How does an antibody grip a surface where charged and greasy side chains lie side by side? This site, on an ACT domain-containing protein from Euryarchaeota, mixes glutamates and lysines with hydrophobic residues across several strands and a helix. A binder must cover the nonpolar patches while giving nearby charges suitable partners.

The target sequence is: MKKYSIVRLKENKIEFPEDVFEALELEKCEYILIETDPDEKEAVISPLAAKGSDLVEINLILKNIPGASAKVDLFLGENLINILYEEGEMIDDDKSTNVRLVDISKSKLTVEDIKKHLKDLDVIEEFEVLKI

The starting antibody Fv is: VH: DVQLQESGPSLVKPSQTLSLTCSVTGDSITKLLQSWIRKFPGNRLEYMGYVRFSGSTNYNPSLKSRISITRDTSKNQYYLDLNSVTTEDTATYYCANLFKGYWGQGTLVTVSA VL: DIVLTQSPATLSVTPGNSVSLSCRASQSVDDDLHWYQQKSHESPRLLIKAASTLHSGIPSRFSGSGSGTDFTLSINSVETEDFGMYFCQQRETYPLTFGGGTKLEIK

Folding the sequences together gives this model.
């Protein structure tokens, strides 16, 4: 069932109430995700990644053709790269912008290896890769 | 062919919000991840953050509480808001696509009473 | 944050001679280190990307080497137009960081 908490805002900071911290199991987390909808003035907070994760942000411009995202996701999955968050948006009829926020802690690939493989995927027009 | 141009006030008072605009010409905003960088007196460069075409951002942790980067894809424009400025925010501000190597001319913003 | 330490802070050279500029990272950045030139009253200009790749339009007298934590920008036969500030930047780990710069000046 839904629960609520009232927390006094102090500057730009909020401390999680203990019951929220426990309910979201944040003791196990190193990263949280905050998804903000400025039009509704709402945000969703969720656990993102456990301690020991190795986060990498993969930014992509994909061709808008069947199977483009699937080719990217297959490469990631085959190399034990866990996708934690993804989004995509059409730019125009021909292209979309995409992001994959991934954990590479279990992969044998380095960021350099990932970049080399992404260069060889013809469905990708442009990419940028950053460790978090 | 690609040009980035910063615009906005050159003088801002402490505690106010510093607001800058980056206008991009010569290429589609969809091919550029747009960053803001500032150069302090004494030649220290600081990366401030970037915005994606989707509007999602990634900020330097030292600035997350004060910084907002937004965009308007119909105008090919990117915006920087830095809240609650102090004299330590006096710097030359650049917009840039670091991965493609494009930088604006820079605009000096002085924070002074 | 990854700290990039550039040395020397100032390097004086007679045009025609060759120089090397050092950038050391506080932890490995693989090859994701980039070099910029900035002359007075100008914006930074990308010279070398990914440690050793010459950026389009940059003269071949510029070259870069290194990986991991130790990087070098070399200028063969320095020309008078090369004087100014040089910065390294890493893009391996967020937040992106810059070195403190090396000033190249005429001897």
């Amino acid at each position: 069932m839904k629960k609520y908490s009232i927390v006094r805002l102090k500057e730009n900071k909020i401390e999680f109430p203990e019951d929220v911290f426990e309910a979201l199991e944040l003791e196990k987390c190193e990263y949280i995700l905050i998804e903000t909808d400025p039009d509704e003035k709402e945000a969703v907070i969720s656990p993102l990644a456990a301690k020991g994760s190795d986060l990498v942000e993969i930014n992509l411009i994909l061709k808008n053709i069947p199977g483009a995202s699937a080719k990217v996701d297959l490469f990631l999955g085959e190399n034990l790269i866990n996708i934690l968050y993804e989004e995509g948006e059409m730019i125009d009829d021909d292209k979309s912008t995409n992001v994959r926020l991934v954990d590479i802690s279990k992969s044998k690939l380095t960021v350099e290896d990932i970049k080399k493989h992404l260069k060889d995927l013809d469905v990708i027009e442009e990419f940028e890769v950053l460790k978090i | 062919d690609v040009q980035l141009q910063e615009s906005g006030p050159s003088l801002v008072k402490p505690s106010q919000t510093l607001s800058l605009t980056c206008s991009v010409t010569g290429d589609s905003i969809t091919k550029l991840l747009q960053s803001w960088i500032r150069k302090f007196p004494g030649n220290r460069l600081e990366y401030m953050g970037y915005v994606r075409f989707s509007g999602s951002t990634n900020y330097n942790p030292s600035l997350k509480s004060r910084i907002s980067i937004t965009r308007d894809t119909s105008k090919n424009q990117y915006y920087l808001d830095l809240n609650s400025v102090t004299t330590e925010d006096t710097a030359t501000y650049y917009c840039a696509n670091l991965f493609k190597g494009y930088w604006g001319q820079g605009t000096l913003v002085t924070v002074s009473a | 944050d990854i700290v990039l330490t550039q040395s020397p802070a100032t390097l004086s050279v007679t045009p025609g001679n060759s120089v090397s500029l050092s950038c050391r990272a506080s932890q490995s950045v693989d090859d994701d280190l980039h070099w910029y030139q900035q002359k007075s009253h100008e914006s930074p200009r990308l010279l070398i990307k990914a440690a050793s790749t010459l950026h389009s339009g940059i003269p071949s007298r510029f070259s870069g080497s290194g990986s991991g934590t130790d990087f070098t920008l070399s200028i063969n036969s320095v020309e008078t137009e090369d004087f100014g500030m040089y910065f390294c930047q890493q893009r391996e780990t967020y937040p992106l960081t810059f070195g403190g710069g090396t000033k190249l000046e005429i001897k």

Heavy-chain residues carry the prefix H:, light-chain residues L:, and target residues no prefix; numbering runs sequentially along each chain. All structures and binding effects here are inferred by computation, and none has been observed experimentally.

What follows from F to M at position H:53, S to R at H:54, E to D at L:92 and T to W at L:93? The mutant ranks far worse than the start, with no reliable binding pose. The original residues cover I91 and T97, hydrogen-bond to E87 and lie against K131. Bulky arginine and tryptophan may crowd these sites, but no single cause can be identified.

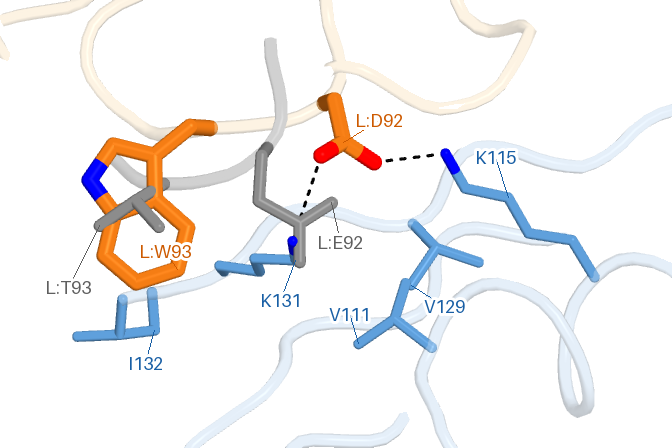
E to D at L:92 and T to W at L:93 are shown near V111, K115 and K131, with old side chains gray, new ones orange and target residues blue. Here and below, any dashes link polar atoms that lie close in one sampled model; only those that persist from model to model count as bonds in the text.

How does the start respond to F to D at position H:53, S to D at H:56, F to H at H:99 and D to N at L:31? The predicted loss is large, and the complex cannot be modelled with confidence. Phenylalanines that covered I91, T97 and L130 become polar, and an acid replaces a hydrogen-bond partner of E87. Either could outweigh removing a negative charge near E112.

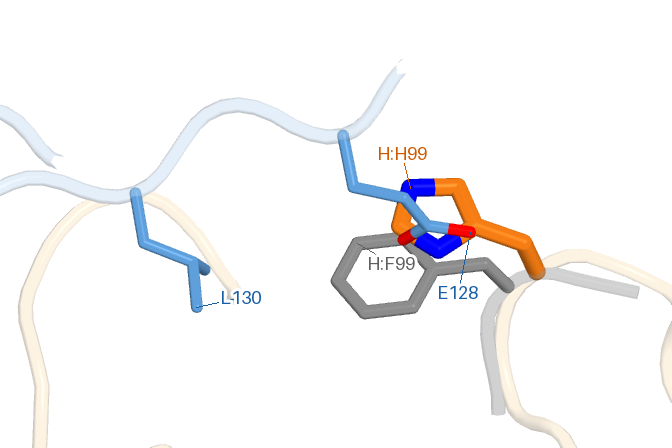
F to H at H:99 is shown beside E128 and L130, with the mutant laid onto the earlier design's pose.

What about Y to D at position H:50, F to L at H:99 and T to N at L:93? This mutant ranks far lower and has no dependable pose. H:Y50 hydrogen-bonds to E57 and, with H:F99, covers L130. Aspartate would plausibly repel E57, while losing both rings could expose L130.

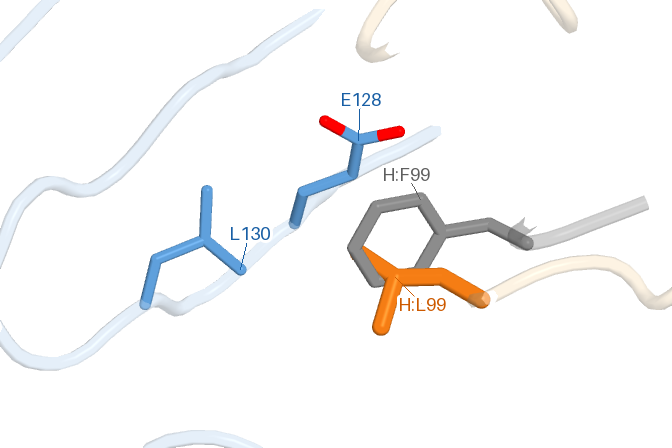
F to L at H:99 is shown with E128 and L130.

What happens with D to E at position L:30 and E to Y at L:92? The pair is predicted to strengthen binding and becomes the best design so far. The aspartate merely sat near the like-charged E112, whereas the longer glutamate lies against V111 and E112 and hydrogen-bonds to their backbone. L:Y92 keeps the backbone hydrogen bond with K131 and adds nonpolar contact with V111. Nearby, L:D31 gains a salt bridge to K115. Either substitution, or both, may be responsible.

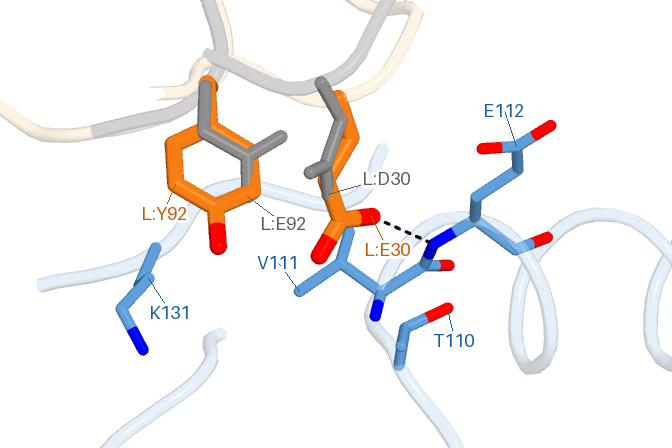
E to Y at L:92 and D to E at L:30 are shown with V111, E112 and K131.

What does Y to L at position L:94 do by itself? It ranks higher and is carried forward. Both residues touch L130 and share a backbone hydrogen bond with K131, while elsewhere H:L32 gains contact with L60. Leucine may fit L130 more comfortably, but the contacts do little to explain the result.

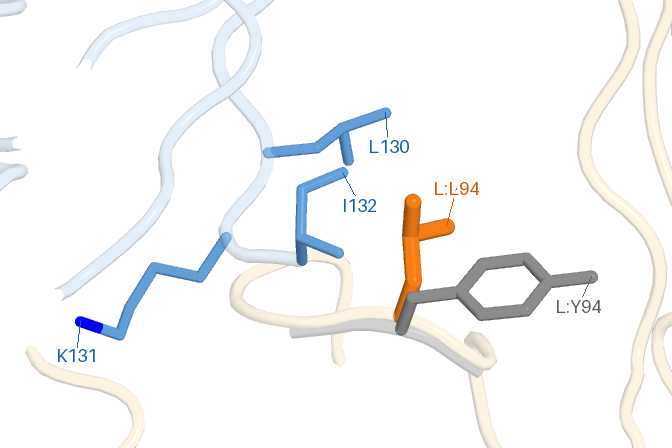
Y to L at L:94 is shown with L130, K131 and I132.

How do T to L at position H:30, S to T at H:54, D to S at L:32 and R to A at L:91 fare together? The ranking is essentially unchanged, so they are not kept. H:30 still bonds to T97 through its backbone, and L:91 remains peripheral. H:T54 touches E87 without the former hydrogen bond, and L:S32 turns the salt bridge with K115 into a hydrogen bond. Those polar contacts seem to be negotiable in this combination.

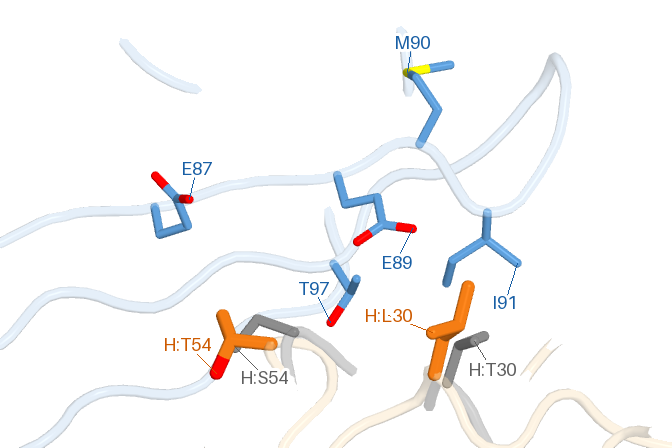
T to L at H:30 and S to T at H:54 are shown near E87, I91 and T97.

What comes of K to W at position H:31 and L to Y at H:32? The mutant ranks about level with the best design so far and is set aside. Tryptophan removes a positive charge near K95 but gives up I61 and finds no stable partner. Tyrosine touches only E126, where leucine also reached N59, L60, I61 and E128. Relief of repulsion may offset the lost packing.

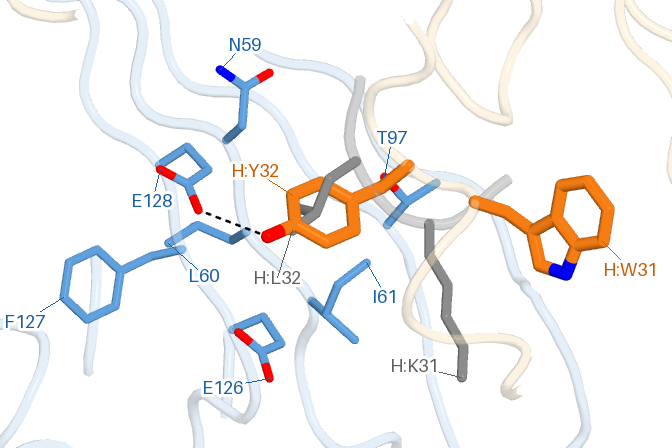
L to Y at H:32 and K to W at H:31 are shown near N59, I61 and E126.

What is the effect of S to T at position H:54, E to D at L:30 and L to V at L:94? They are predicted to weaken binding. Aspartate loses the hydrogen bonds to the V111 and E112 backbone but stays near the charge of E112. Valine touches I132 instead of L130, and threonine again loses the E87 hydrogen bond. The shorter light-chain residues are plausible causes, since H:T54 also appeared in a neutral mutant.

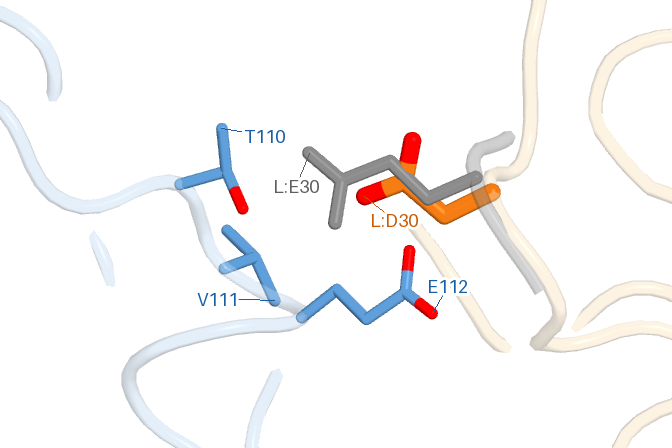
E to D at L:30 is shown with T110, V111 and E112.

Where do S to E at position H:56, D to F at L:32, R to K at L:91 and T to I at L:93 lead? They lead to a large predicted loss. H:E56 brings a negative charge close to E87. L:F32 rests on V111, E112 and K115 but forfeits the salt bridge, and L:I93 reaches I132 but drops a hydrogen bond to the K131 backbone. L:91 stays marginal. Added packing apparently cannot offset repulsion and lost polar partners.

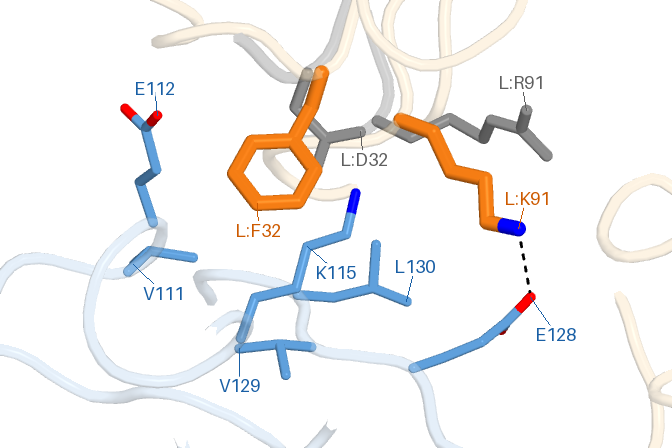
D to F at L:32 and R to K at L:91 are shown near V111, E112 and K115.

How do K to R at position H:100 and E to K at L:30 compare with the best design so far? They rank lower. Arginine preserves the salt bridge with E126, which points suspicion at L:K30. Lysine looks like a natural partner for E112, yet it only grazes that residue and loses glutamate's backbone hydrogen bonds. Reaching the backbone may matter more here than net charge.

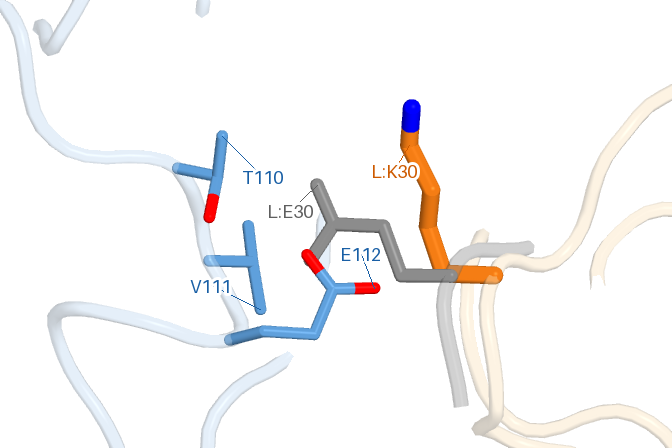
E to K at L:30 is shown with T110, V111 and E112.

What results from R to Y at position H:52, S to H at H:54, F to T at H:99 and E to D at L:30? The mutant ranks much worse, and its pose is uncertain. It replaces the salt-bridge partner of E57, a hydrogen-bond partner of E87, the ring against E128 and the glutamate at the helix backbone. Their separate effects cannot be untangled.

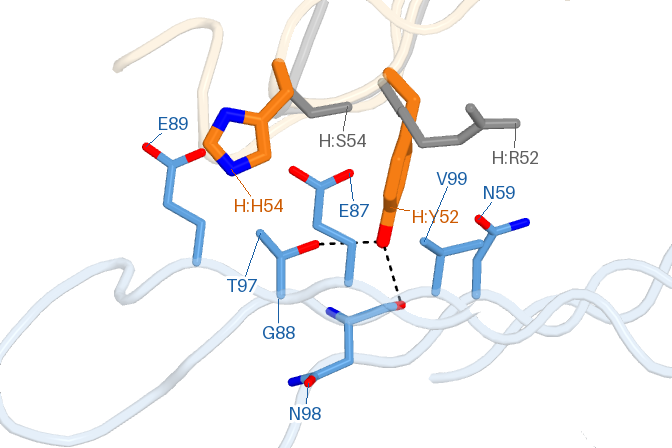
R to Y at H:52 and S to H at H:54 are shown near N59, E87 and V99.

And what of Y to S at position H:50, R to S at H:52 and F to Y at H:53? Binding is predicted to weaken sharply, with no trustworthy pose. Serines are probably too short to replace the hydrogen bond and salt bridge to E57 or to cover L130. The role of the new hydroxyl at H:53, near E89 and T97, is unclear.

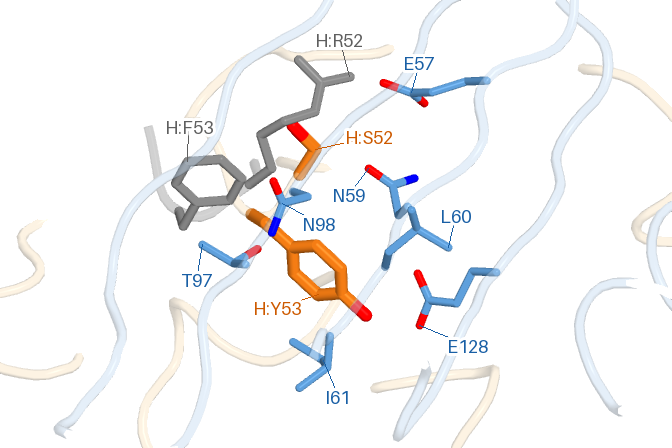
F to Y at H:53 and R to S at H:52 are shown near E57, N59 and T97.

What do K to R at position H:100, D to S at L:32 and T to S at L:93 bring? They bring a predicted gain, and this mutant becomes the best design so far. H:R100 retains the E126 salt bridge, L:S32 hydrogen-bonds to K115 in place of a salt bridge, and L:S93 loses its hydrogen bond and merely brushes K131 and I132. These contacts do not account for the gain, though shedding an acid beside an acidic surface could help.

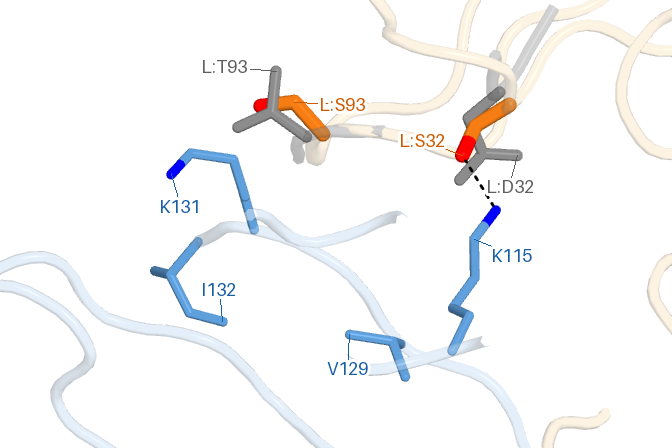
T to S at L:93 and D to S at L:32 are shown near K115, K131 and I132.

What happens after L to W at position H:33, R to I at H:52 and D to K at L:31? The ranking hardly moves, and the substitutions are dropped. Isoleucine keeps V99 but loses arginine's bonds to E57 and N59. Tryptophan spreads beyond E128 onto E57, N59 and L130 and hydrogen-bonds to E57, perhaps compensating. L:K31 removes the repulsion with E112, but also the salt bridge to K115.

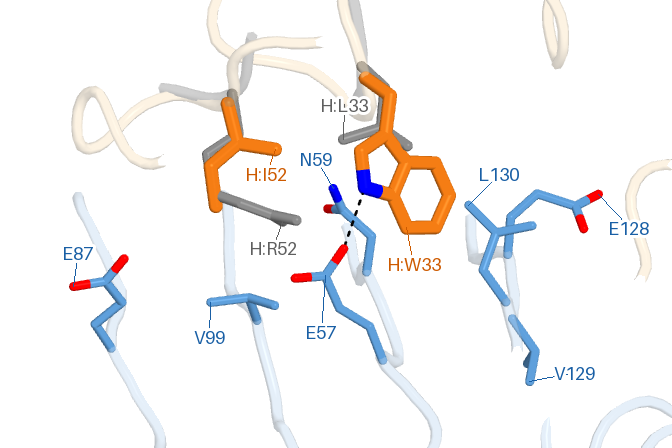
L to W at H:33 and R to I at H:52 are shown near E57, N59 and L130.

How about K to R at position H:31, F to Y at H:53 and R to S at L:91? There is no clear predicted change, so the best design so far stands. H:R31 has no lasting target contact, H:Y53 keeps T97 while trading E89 for I91, and L:91 still only skims V129 and L130. These positions appear fairly permissive.

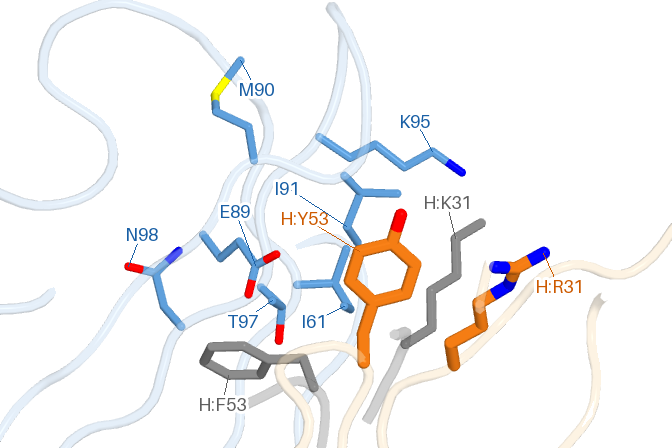
F to Y at H:53 and K to R at H:31 are shown near E89, I91, K95 and T97.

What is the outcome of F to G at position H:53, S to T at H:54, D to H at L:31 and R to Y at L:91? The mutant ranks better and is kept. Glycine gives up most contact with E89 and T97, while H:T54 now both hydrogen-bonds to E87 and fits against E87, G88 and T97. Removing the ring may let threonine settle as it did not beside phenylalanine. L:H31 loses the K115 salt bridge but replaces repulsion from E112 with a hydrogen bond, and L:Y91 stays peripheral. New salt bridges join H:R71 to E89 and H:R100 to E128, although L:E30 lets go of V111. No one substitution can take the credit.

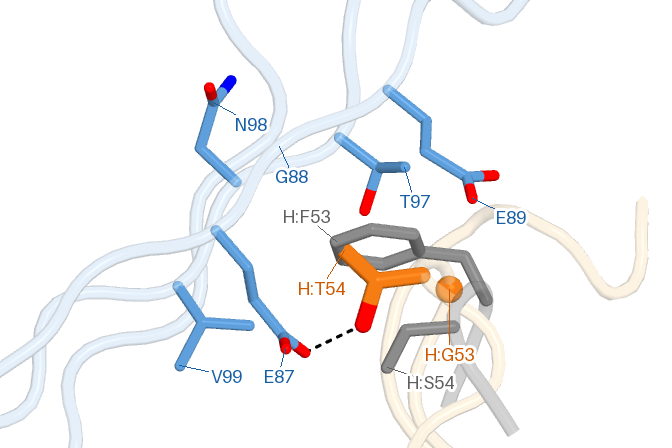
S to T at H:54 and F to G at H:53 are shown near E87, G88, E89 and T97.

That mutant is the best design overall, ranking far above the start with a confidently predicted interface: VH: DVQLQESGPSLVKPSQTLSLTCSVTGDSITKLLQSWIRKFPGNRLEYMGYVRGTGSTNYNPSLKSRISITRDTSKNQYYLDLNSVTTEDTATYYCANLFRGYWGQGTLVTVSA VL: DIVLTQSPATLSVTPGNSVSLSCRASQSVEHSLHWYQQKSHESPRLLIKAASTLHSGIPSRFSGSGSGTDFTLSINSVETEDFGMYFCQQYYSLPLTFGGGTKLEIK

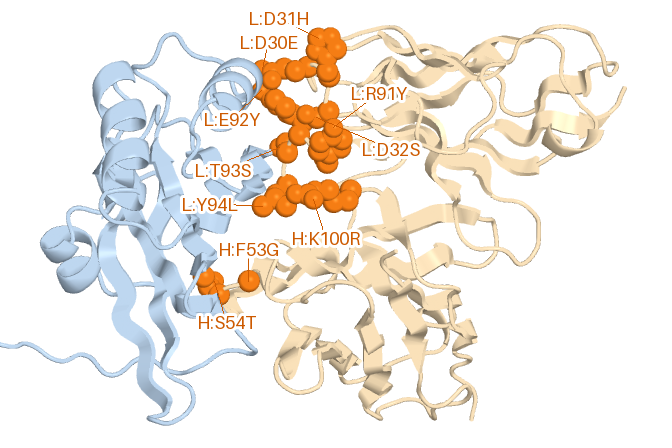
The final complex is shown with the target pale blue, the binder pale orange and side chains that differ from the start as orange spheres.

So what does this target want from a binder? The predictions favor hydrogen-bond donors and positive charges facing its glutamates: H:Y50 and H:R52 at E57, small hydroxyl residues at H:54 and H:56 by E87, H:R71 at E89, and H:R100 at E126 and E128. They favor hydrophobic cover along the strands, with H:L32 and H:L33 around N59 and E128, and H:Y50, H:F99 and L:L94 over L130. L:Y92 and L:L94 hold K131 through backbone hydrogen bonds. At the helix, the preferred set is a glutamate at L:30 long enough to reach the E112 backbone, histidine at L:31 for E112 and serine at L:32 for K115.

The predictions disfavor acids at H:56, aspartate or lysine at L:30, loss of the rings at H:50 and H:99, and removing H:R52 without another partner for E57. These warnings all come from mutants with several substitutions, so they describe patterns and leave individual effects uncertain.